Substitutions in a minibinder against a mycobacterial methyltransferase

A phenylalanine on a helix, beside a strand with backbone available for pairing, marked the binding site on trans-aconitate 2-methyltransferase from Mycobacterium sp. The binder was a 64-residue miniprotein. Every statement about binding here is a prediction from a modelled interface, with structures and outcomes alike computed rather than measured.

Target sequence: MWNPEAYLSFADHRGRPFFDLLARVGADAPRRVVDLGCGPGNLTVVLRHRWPEAVVEAWDNSPEMVAAARERGVQANLGDVRGWSPQPDTDVVLSNATLQWVPEHPELLTRWAGALAAGSWLAMQVPGNFDAPSHQAVRRLADREPWAPLLHDIPFRVGKVVETPADYAALLTDAGCSVDAWETTYIHELTDAHPVLEWITGTALRPVRSRLTDEQWDRFRAELIPLLDEAYPVRADGRTFFPFRRVFVVARTG

Starting binder: RVYVDMEEGIRVYDEDDKIIYAMSAEELEEKALKVLAHGMTKSFLQVNLKHKKTGEYGVLLVRL

Predicted starting complex, target first:
């Protein structure tokens, strides 16, 4: 009869894709596990419990995030993933919801795959919602008067921000990996007033918030509400369904 | 609280002793045998789960 140790953790909306990604990483007793874009380290802690004998290396380019991760006991380093290279004992590289910020990440993935020892794991998840109605609404409003003079130089991400699962699979297969690539559309069930607005306030709207006074911000949000309500109507039962596509790749180096 | 028993399965309780997740003994045995058959030196069962009452998503890691 077993009396095994168990670890249980619950997380916000970004936790579920991370758990789904991690479940597909089949590493046995890795020496070093790397979390690229660790944020406040709340998911990095899961890696310590999954692989308790591994060195867990973590990176984020935000000093605030690194400080938060360190308070959680994570060995977080301040740095940009574009300059990162694996240590010789690296067996697992994970990056969750980070590489969409790095246009050259397809080249980085190829470089990392070539630098890792054979049999290593390289896994990533990125949002694939940059042409969703929520993001289109923000870009269209930002391009109108009176907002255009204030917001015209924000580099809104349009076009091909991330690859398709098939394109990632081809990329990493050409780099010598065996690849498992897929996508998931998570349907978030939201019940707050203007719930899509609140969701994107912490993400797509951050560059907008930084450019506006409090009064301008209140007006921008007020003008955005009807656009979001049209795209994501509140149901008679008070629920709003918010589809959120995410792209996943798990590669094992050859 | 997490309870793991090969004959009773997995049960997860909140602080009020209410069950928030359960896995049958049959499913636990099947999953554990699959992990052990891979010959791993450190064997873990990863269970992605949904909290029965709150709907929150979580992860349960069980060392075999």
């Amino acid at each position: 009869m077993w009396n095994p140790e168990a670890y249980l953790s619950f997380a916000d909306h970004r936790g579920r894709p991370f758990f789904d990604l991690l479940a597909r990483v089949g590493a046995d007793a890795p020496r070093r596990v790397v979390d690229l874009g660790c944020g406040p380290g709340n998911l990095t802690v899961v890696l310590r419990h999954r692989w308790p004998e591994a060195v867990v290396e973590a990176w984020d380019n935000s000093p605030e995030m690194v400080a938060a991760a360190r308070e959680r006991g994570v060995q977080a380093n301040l740095g940009d993933v574009r300059g990162w290279s694996p240590q010789p004992d690296t067996d697992v590289v994970l990056s969750n919801a980070t590489l969409q910020w790095v246009p050259e990440h397809p080249e980085l993935l190829t470089r990392w795959a070539g630098a890792l020892a054979a049999g290593s794991w390289l896994a990533m998840q990125v949002p694939g919602n940059f042409d969703a109605p929520s993001h289109q609404a923000v870009r269209r409003l930002a391009d109108r008067e009176p907002w255009a003079p204030l917001l015209h130089d924000i580099p809104f991400r349009v076009g091909k921000v991330v690859e398709t699962p098939a394109d990632y699979a081809a990329l990493l297969t050409d780099a010598g990996c065996s690849v498992d690539a897929w996508e998931t559309t998570y349907i978030h069930e939201l019940t707050d007033a203007h719930p899509v607005l609140e969701w994107i306030t912490g993400t797509a709207l951050r560059p907008v918030r930084s450019r506006l006074t409090d009064e301008q911000w209140d007006r921008f949000r007020a003008e955005l509400i009807p656009l979001l309500d049209e795209a994501y109507p509140v149901r008679a039962d008070g629920r709003t369904f918010f589809p959120f596509r995410r792209v996943f790749v798990v590669a094992r180096t050859g | 609280r997490v309870y793991v028993d090969m004959e009773e399965g997995i049960r997860v309780y909140d602080e009020d002793d209410k069950i928030i997740y359960a896995m049958s003994a049959e499913e636990l045995e099947e999953k554990a045998l699959k992990v052990l058959a891979h010959g791993m030196t450190k064997s873990f069962l990863q269970v992605n789960l949904k909290h029965k009452k709150t709907g929150e998503y979580g992860v349960l890691l069980v060392r075999l």

That phenylalanine was target Phe19, touched by binder Gln46, Asn48 and Val59. Alongside it, the binder's sixth strand paired its backbone with the target's from Glu5 to Ala11. Each trial altered the working design, meaning the best binder so far, and was compared with it.

Trial 1 made M40N in the fourth strand, where methionine rested against target Asp28. With this substitution, affinity was predicted to stay about the same, and it was not kept. Asparagine still touched Asp28, although neighboring hydrogen bonds to that residue and a salt bridge to target Glu5 disappeared, suggesting that these contributed little.

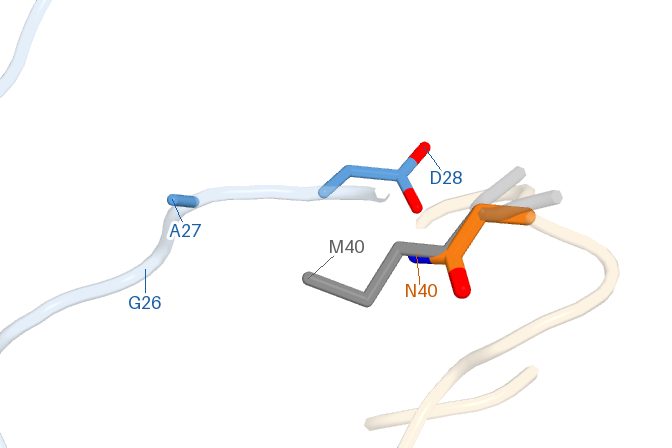
M40N near target Gly26, Ala27 and Asp28, with the old side chain gray, the new one orange and target residues blue. Throughout, dashed lines are the polar contacts of just the one model drawn; the description keeps to bonds found in a majority of the models.

Trial 2, L61V, shortened a sixth-strand leucine lying against target Tyr7, His49 and Arg50. Predicted affinity afterward was reduced. Valine kept the backbone hydrogen bond to Tyr7 but lost the packing, so leucine's reach probably mattered.

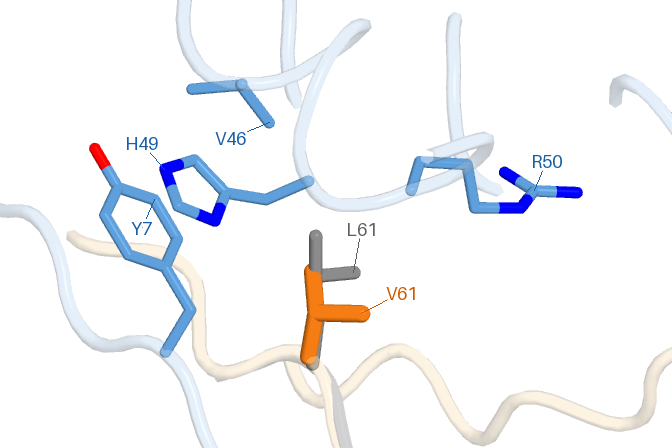
L61V with target Tyr7, Val46, His49 and Arg50.

Trial 3 made Q46Y in the fifth strand. Glutamine hydrogen-bonded to the target's Phe19 backbone and Arg50, and touched its Leu22 and Ala23. Once tyrosine was in the sequence, expected affinity was lower. The binder shifted, and the ring kept only the Ala23 contact, apparently unable to replace an amide that can both donate and accept hydrogen bonds.

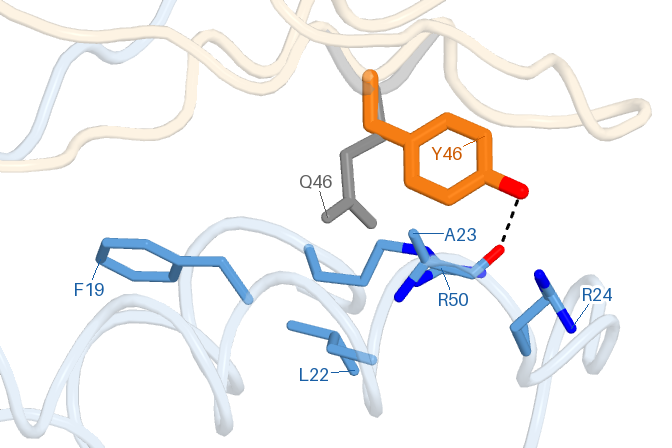
Q46Y with target Phe19, Leu22, Ala23 and Arg50.

Trial 4, G58V, added a side chain where the sixth strand grazed target Ser9, Phe10 and Phe19. Affinity was predicted to fall sharply. No reliable bound arrangement emerged, perhaps because a branched side chain had no room so close to the target.

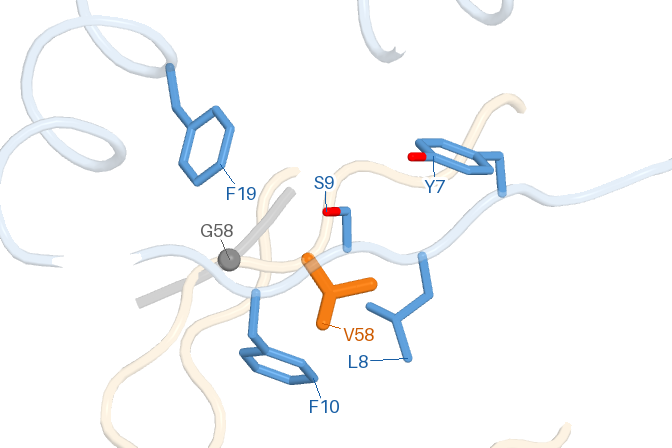
G58V overlaid on the earlier pose, near target Ser9, Phe10 and Phe19.

Trial 5, A22E, replaced a third-strand alanine that had no lasting target contact. Computed affinity afterward was greatly reduced. The binder could not be placed with confidence, and the contacts offered no explanation.

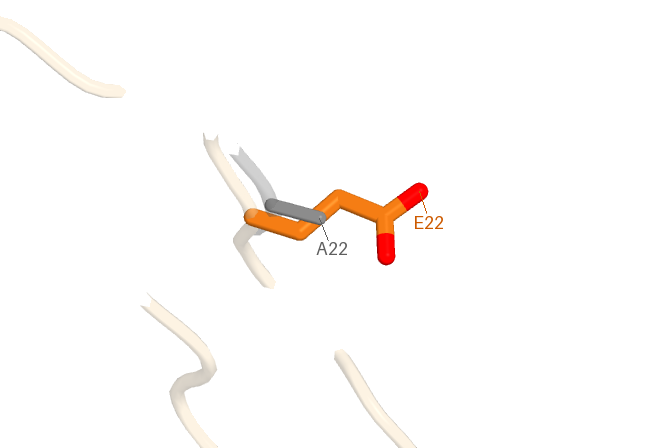
A22E overlaid on the earlier pose, with no target residue close enough to draw.

Trial 6, Q46S, returned to the glutamine bridging target Phe19 and Arg50. Once serine was present, predicted affinity was far lower, and the pose was uncertain. Serine is polar but probably too short to bridge them. Together with Q46Y, this suggested that both length and hydrogen bonding counted.

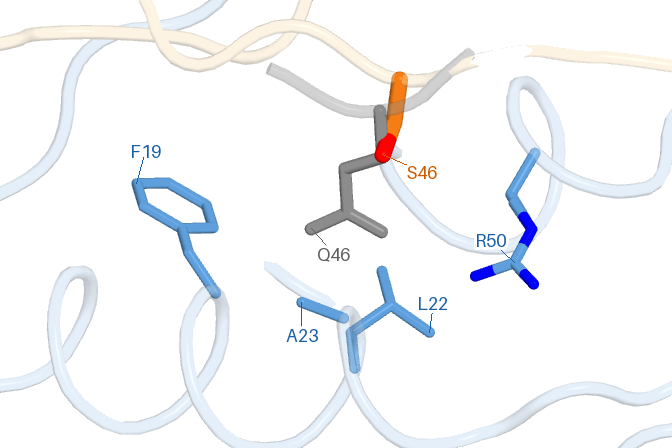
Q46S overlaid on the earlier pose, with target Phe19, Leu22, Ala23 and Arg50.

Trial 7 combined M40L+K42N. Both old residues contacted target Asp28, and the lysine also formed a salt bridge with target Glu53. With the pair, affinity was expected to drop steeply. No dependable complex was modelled, and neither substitution could be blamed individually.

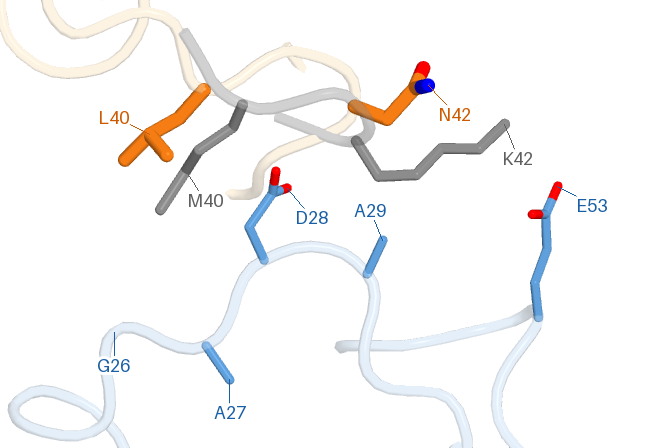
M40L+K42N overlaid on the earlier pose, near target Asp28 and Glu53.

Trial 8, Y57P+L61F, changed residues whose backbones paired with target Ala11 and Tyr7, and whose side chains met target Arg16 and the Tyr7, His49 and Arg50 patch, respectively. Predicted affinity was much reduced, with no trustworthy pose. Proline lacks the backbone NH used in strand pairing, and phenylalanine may have crowded the patch, but their effects were not separated.

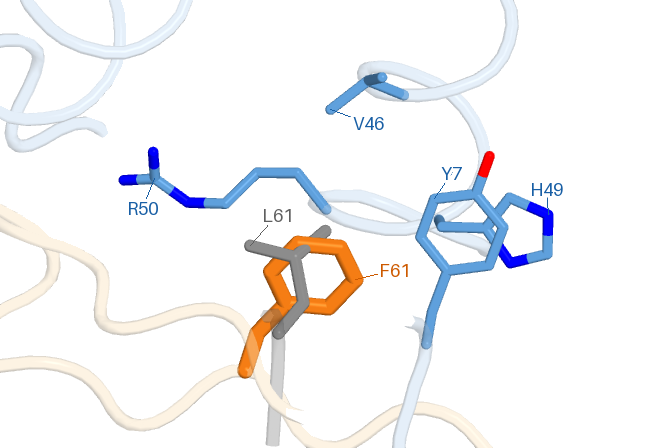
L61F overlaid on the earlier pose, with target Tyr7, Val46, His49 and Arg50.

Trial 9, K42P, replaced the loop lysine that bonded to target Asp28 and Glu53. Once proline was in place, predicted affinity was higher, and K42P entered the working design. Proline made no persistent target contact, while binder Arg63 gained packing against target Glu5. Its ring may have stiffened the loop in a useful shape.

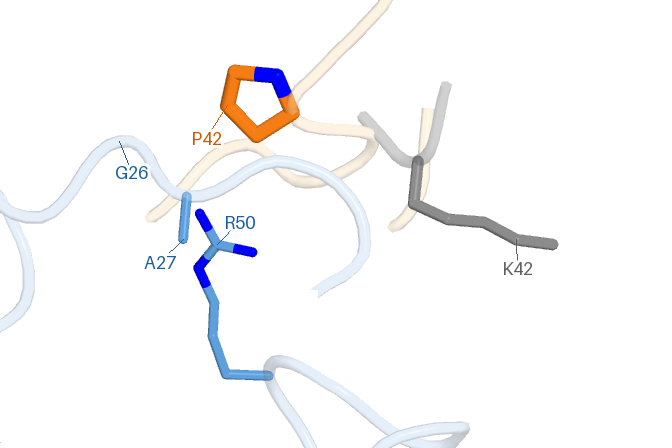
K42P near target Gly26, Ala27 and Arg50, with the old binder overlaid on the new pose.

Trial 10, Y21F, removed the hydroxyl from a third-strand tyrosine with no regular target contact. Affinity was predicted to increase, and the substitution was carried forward. Phenylalanine brushed target Ala6, and the binder shifted: its Leu33, Thr41 and Pro42 met target Phe10, Gly26 and Asp28, respectively, while its Val2 and Ile20 lost contact. The less polar ring may have favored this new seating.

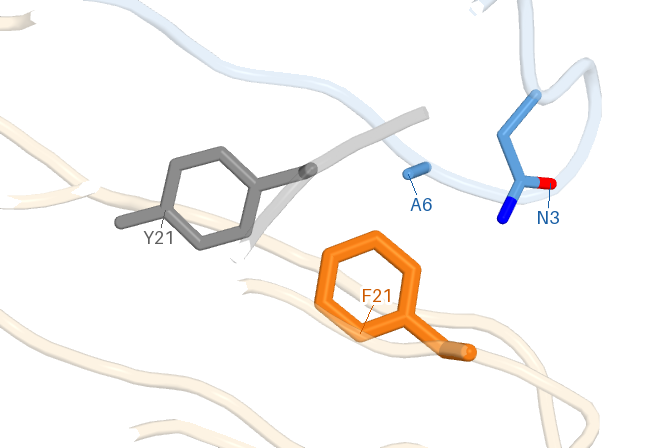
Y21F near target Asn3 and Ala6, with the old binder overlaid on the new pose.

Trial 11, V2K, changed a loop valine that by then had no consistent hold on the target. Modelled affinity afterward was sharply reduced. No convincing pose remained, a result the direct contacts did not explain.

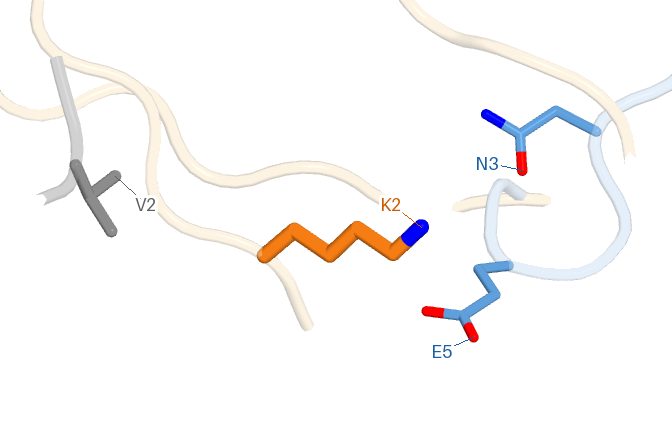
V2K overlaid on the earlier pose, near target Asn3 and Glu5.

Trial 12, F44V, removed a fifth-strand ring resting on target Arg50 and Pro52. Once valine was there, expected affinity was far lower. It reached only Arg50, and the binder moved, losing the packing recently gained by its Leu33, Thr41 and Pro42. The ring had probably helped steady that pose.

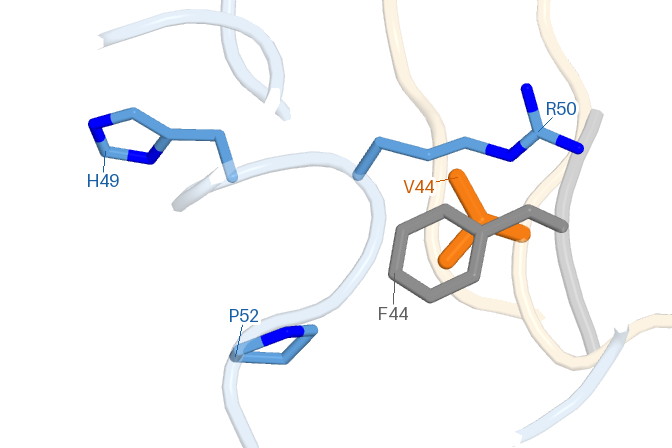
F44V with target His49, Arg50 and Pro52.

Trial 13, K18E, reversed the charge of a loop residue with no sustained target contact. Affinity was predicted to decrease greatly. Glutamate made no such contact either, yet the binder shifted and lost the same packing at its Leu33, Thr41 and Pro42. An indirect charge effect was possible, but the cause was unclear.

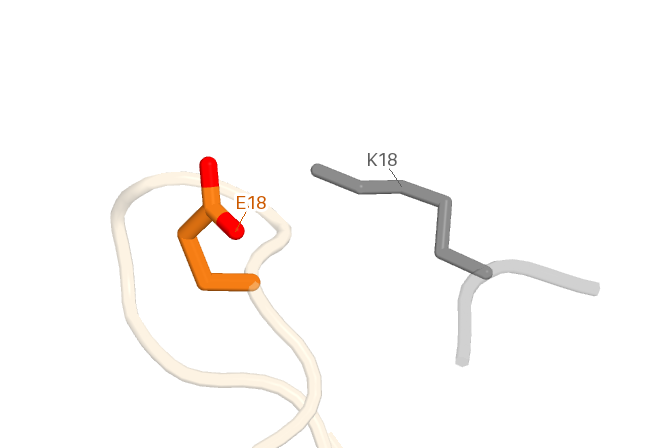
K18E with the old binder overlaid on the new pose and no target residue close enough to draw.

Trial 14 made E56L+G58R in the sixth strand, where glutamate lay against target Phe10 and glycine skimmed target Ser9, Phe10 and Phe19. Computed affinity was severely reduced, and the binder had no reliable placement. Crowding at binder position 58 would fit G58V too, although E56L may have contributed.

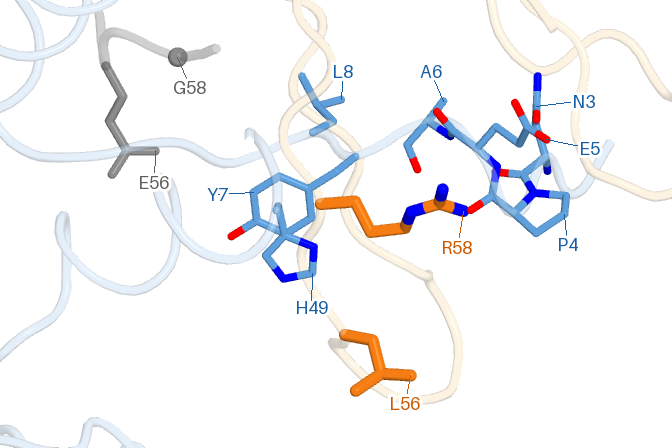
E56L+G58R overlaid on the earlier pose, with target Asn3 through Leu8 and His49.

Trial 15, M6I, changed a loop methionine that had originally touched target Trp2 but no longer did so consistently. Once isoleucine was in the sequence, predicted affinity was lower. It gained no target contact, leaving the decline unexplained.

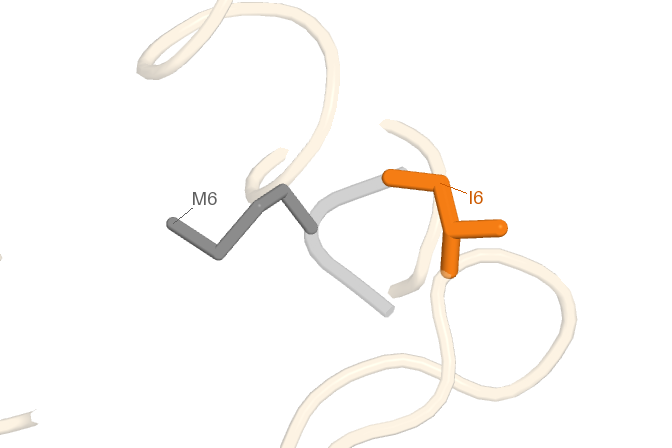
M6I with the old binder overlaid on the new pose and no target residue close enough to draw.

Trial 16 combined G39S+F44V. The fourth-strand glycine lightly touched target Ala23, and the phenylalanine covered target Arg50 and Pro52. With both substitutions, affinity was predicted to rise, and both joined the working design. Valine again touched only Arg50, but serine sat against Ala23 and hydrogen-bonded to its backbone. Binder Thr41 and Ser43 gained hydrogen bonds to target Asp28, while binder Tyr57 traded its hydrogen bond to target Arg16 for packing on target His13. Since F44V alone had fared badly in the same design, serine's new anchor probably made the difference, though G39S was never tried alone.

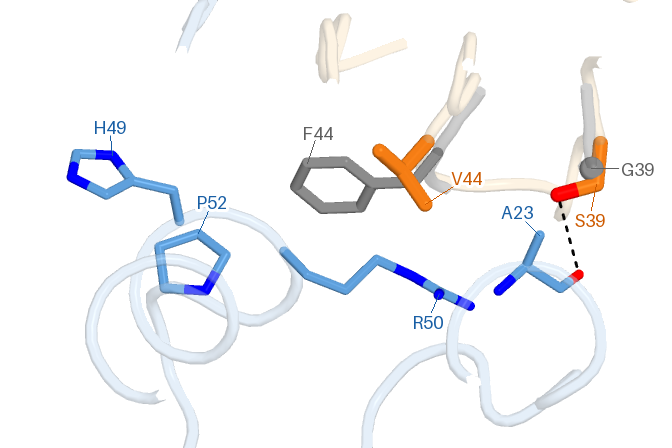
G39S+F44V with target Ala23, His49, Arg50 and Pro52.

Trial 17, F21Y, restored the hydroxyl to a ring now resting on target Ala6. Predicted affinity afterward was greatly reduced. The ring lost that contact and the binder shifted, parting its Leu33 from target Phe10 and its Ser39 from target Ala23. As in trial 10, a hydroxyl here seemed to disfavor this seating, perhaps because burying it without a partner is costly.

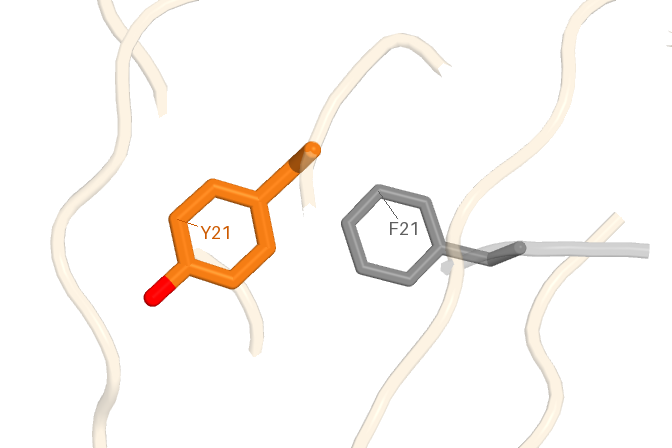
F21Y with the old binder overlaid on the new pose and no target residue close enough to draw.

Trial 18, Y57L+V59N, altered residues paired with the target backbone at Ala11 and Ser9. The tyrosine also touched target His13, Arg16 and Phe19, and the valine touched target Phe19 and Val46. Once both were replaced, expected affinity was far lower, with no dependable pose. Losing the ring, putting an amide against a nonpolar patch, or both could have been responsible.

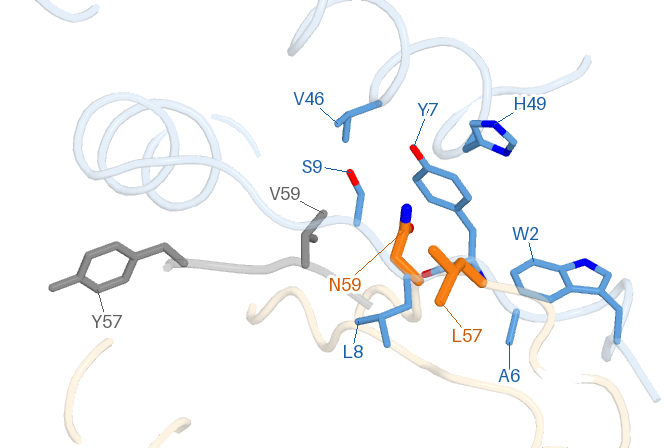
Y57L+V59N overlaid on the earlier pose, with target residues including Tyr7, Ser9 and Val46.

The best design came from trial 16 and carried Y21F+G39S+K42P+F44V. Its predicted binding was far better than that of the starting binder, and its interface was modelled with confidence.

Final binder: RVYVDMEEGIRVYDEDDKIIFAMSAEELEEKALKVLAHSMTPSVLQVNLKHKKTGEYGVLLVRL

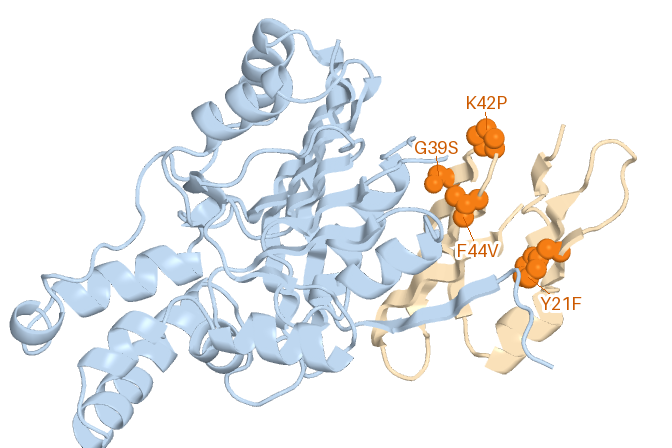
The final complex, with the target pale blue, the binder pale orange and the side chains changed from the start shown as orange spheres.

Overall, the predictions favored a binder strand paired with target Glu5 to Ala11, carrying Tyr57 and a nonpolar Val59 against target Phe19, a glycine at 58, and a leucine at 61 long enough to reach target His49 and Arg50. The evidence for positions 57 and 59 came only from paired substitutions. Along the target helix, they favored the amide of binder Gln46 and a small hydrogen-bond donor at 39, with the untested Asn48 also making bonds. Phenylalanine suited binder position 21, and proline suited 42, between hydroxyl side chains that bonded to target Asp28.

The predictions argued against bulk at binder position 58, a shorter side chain at 61, serine or tyrosine at 46, tyrosine at 21, and valine at 44 without Ser39. They also disfavored V2K, M6I, K18E and A22E, so a position without direct target contact was not necessarily free to change.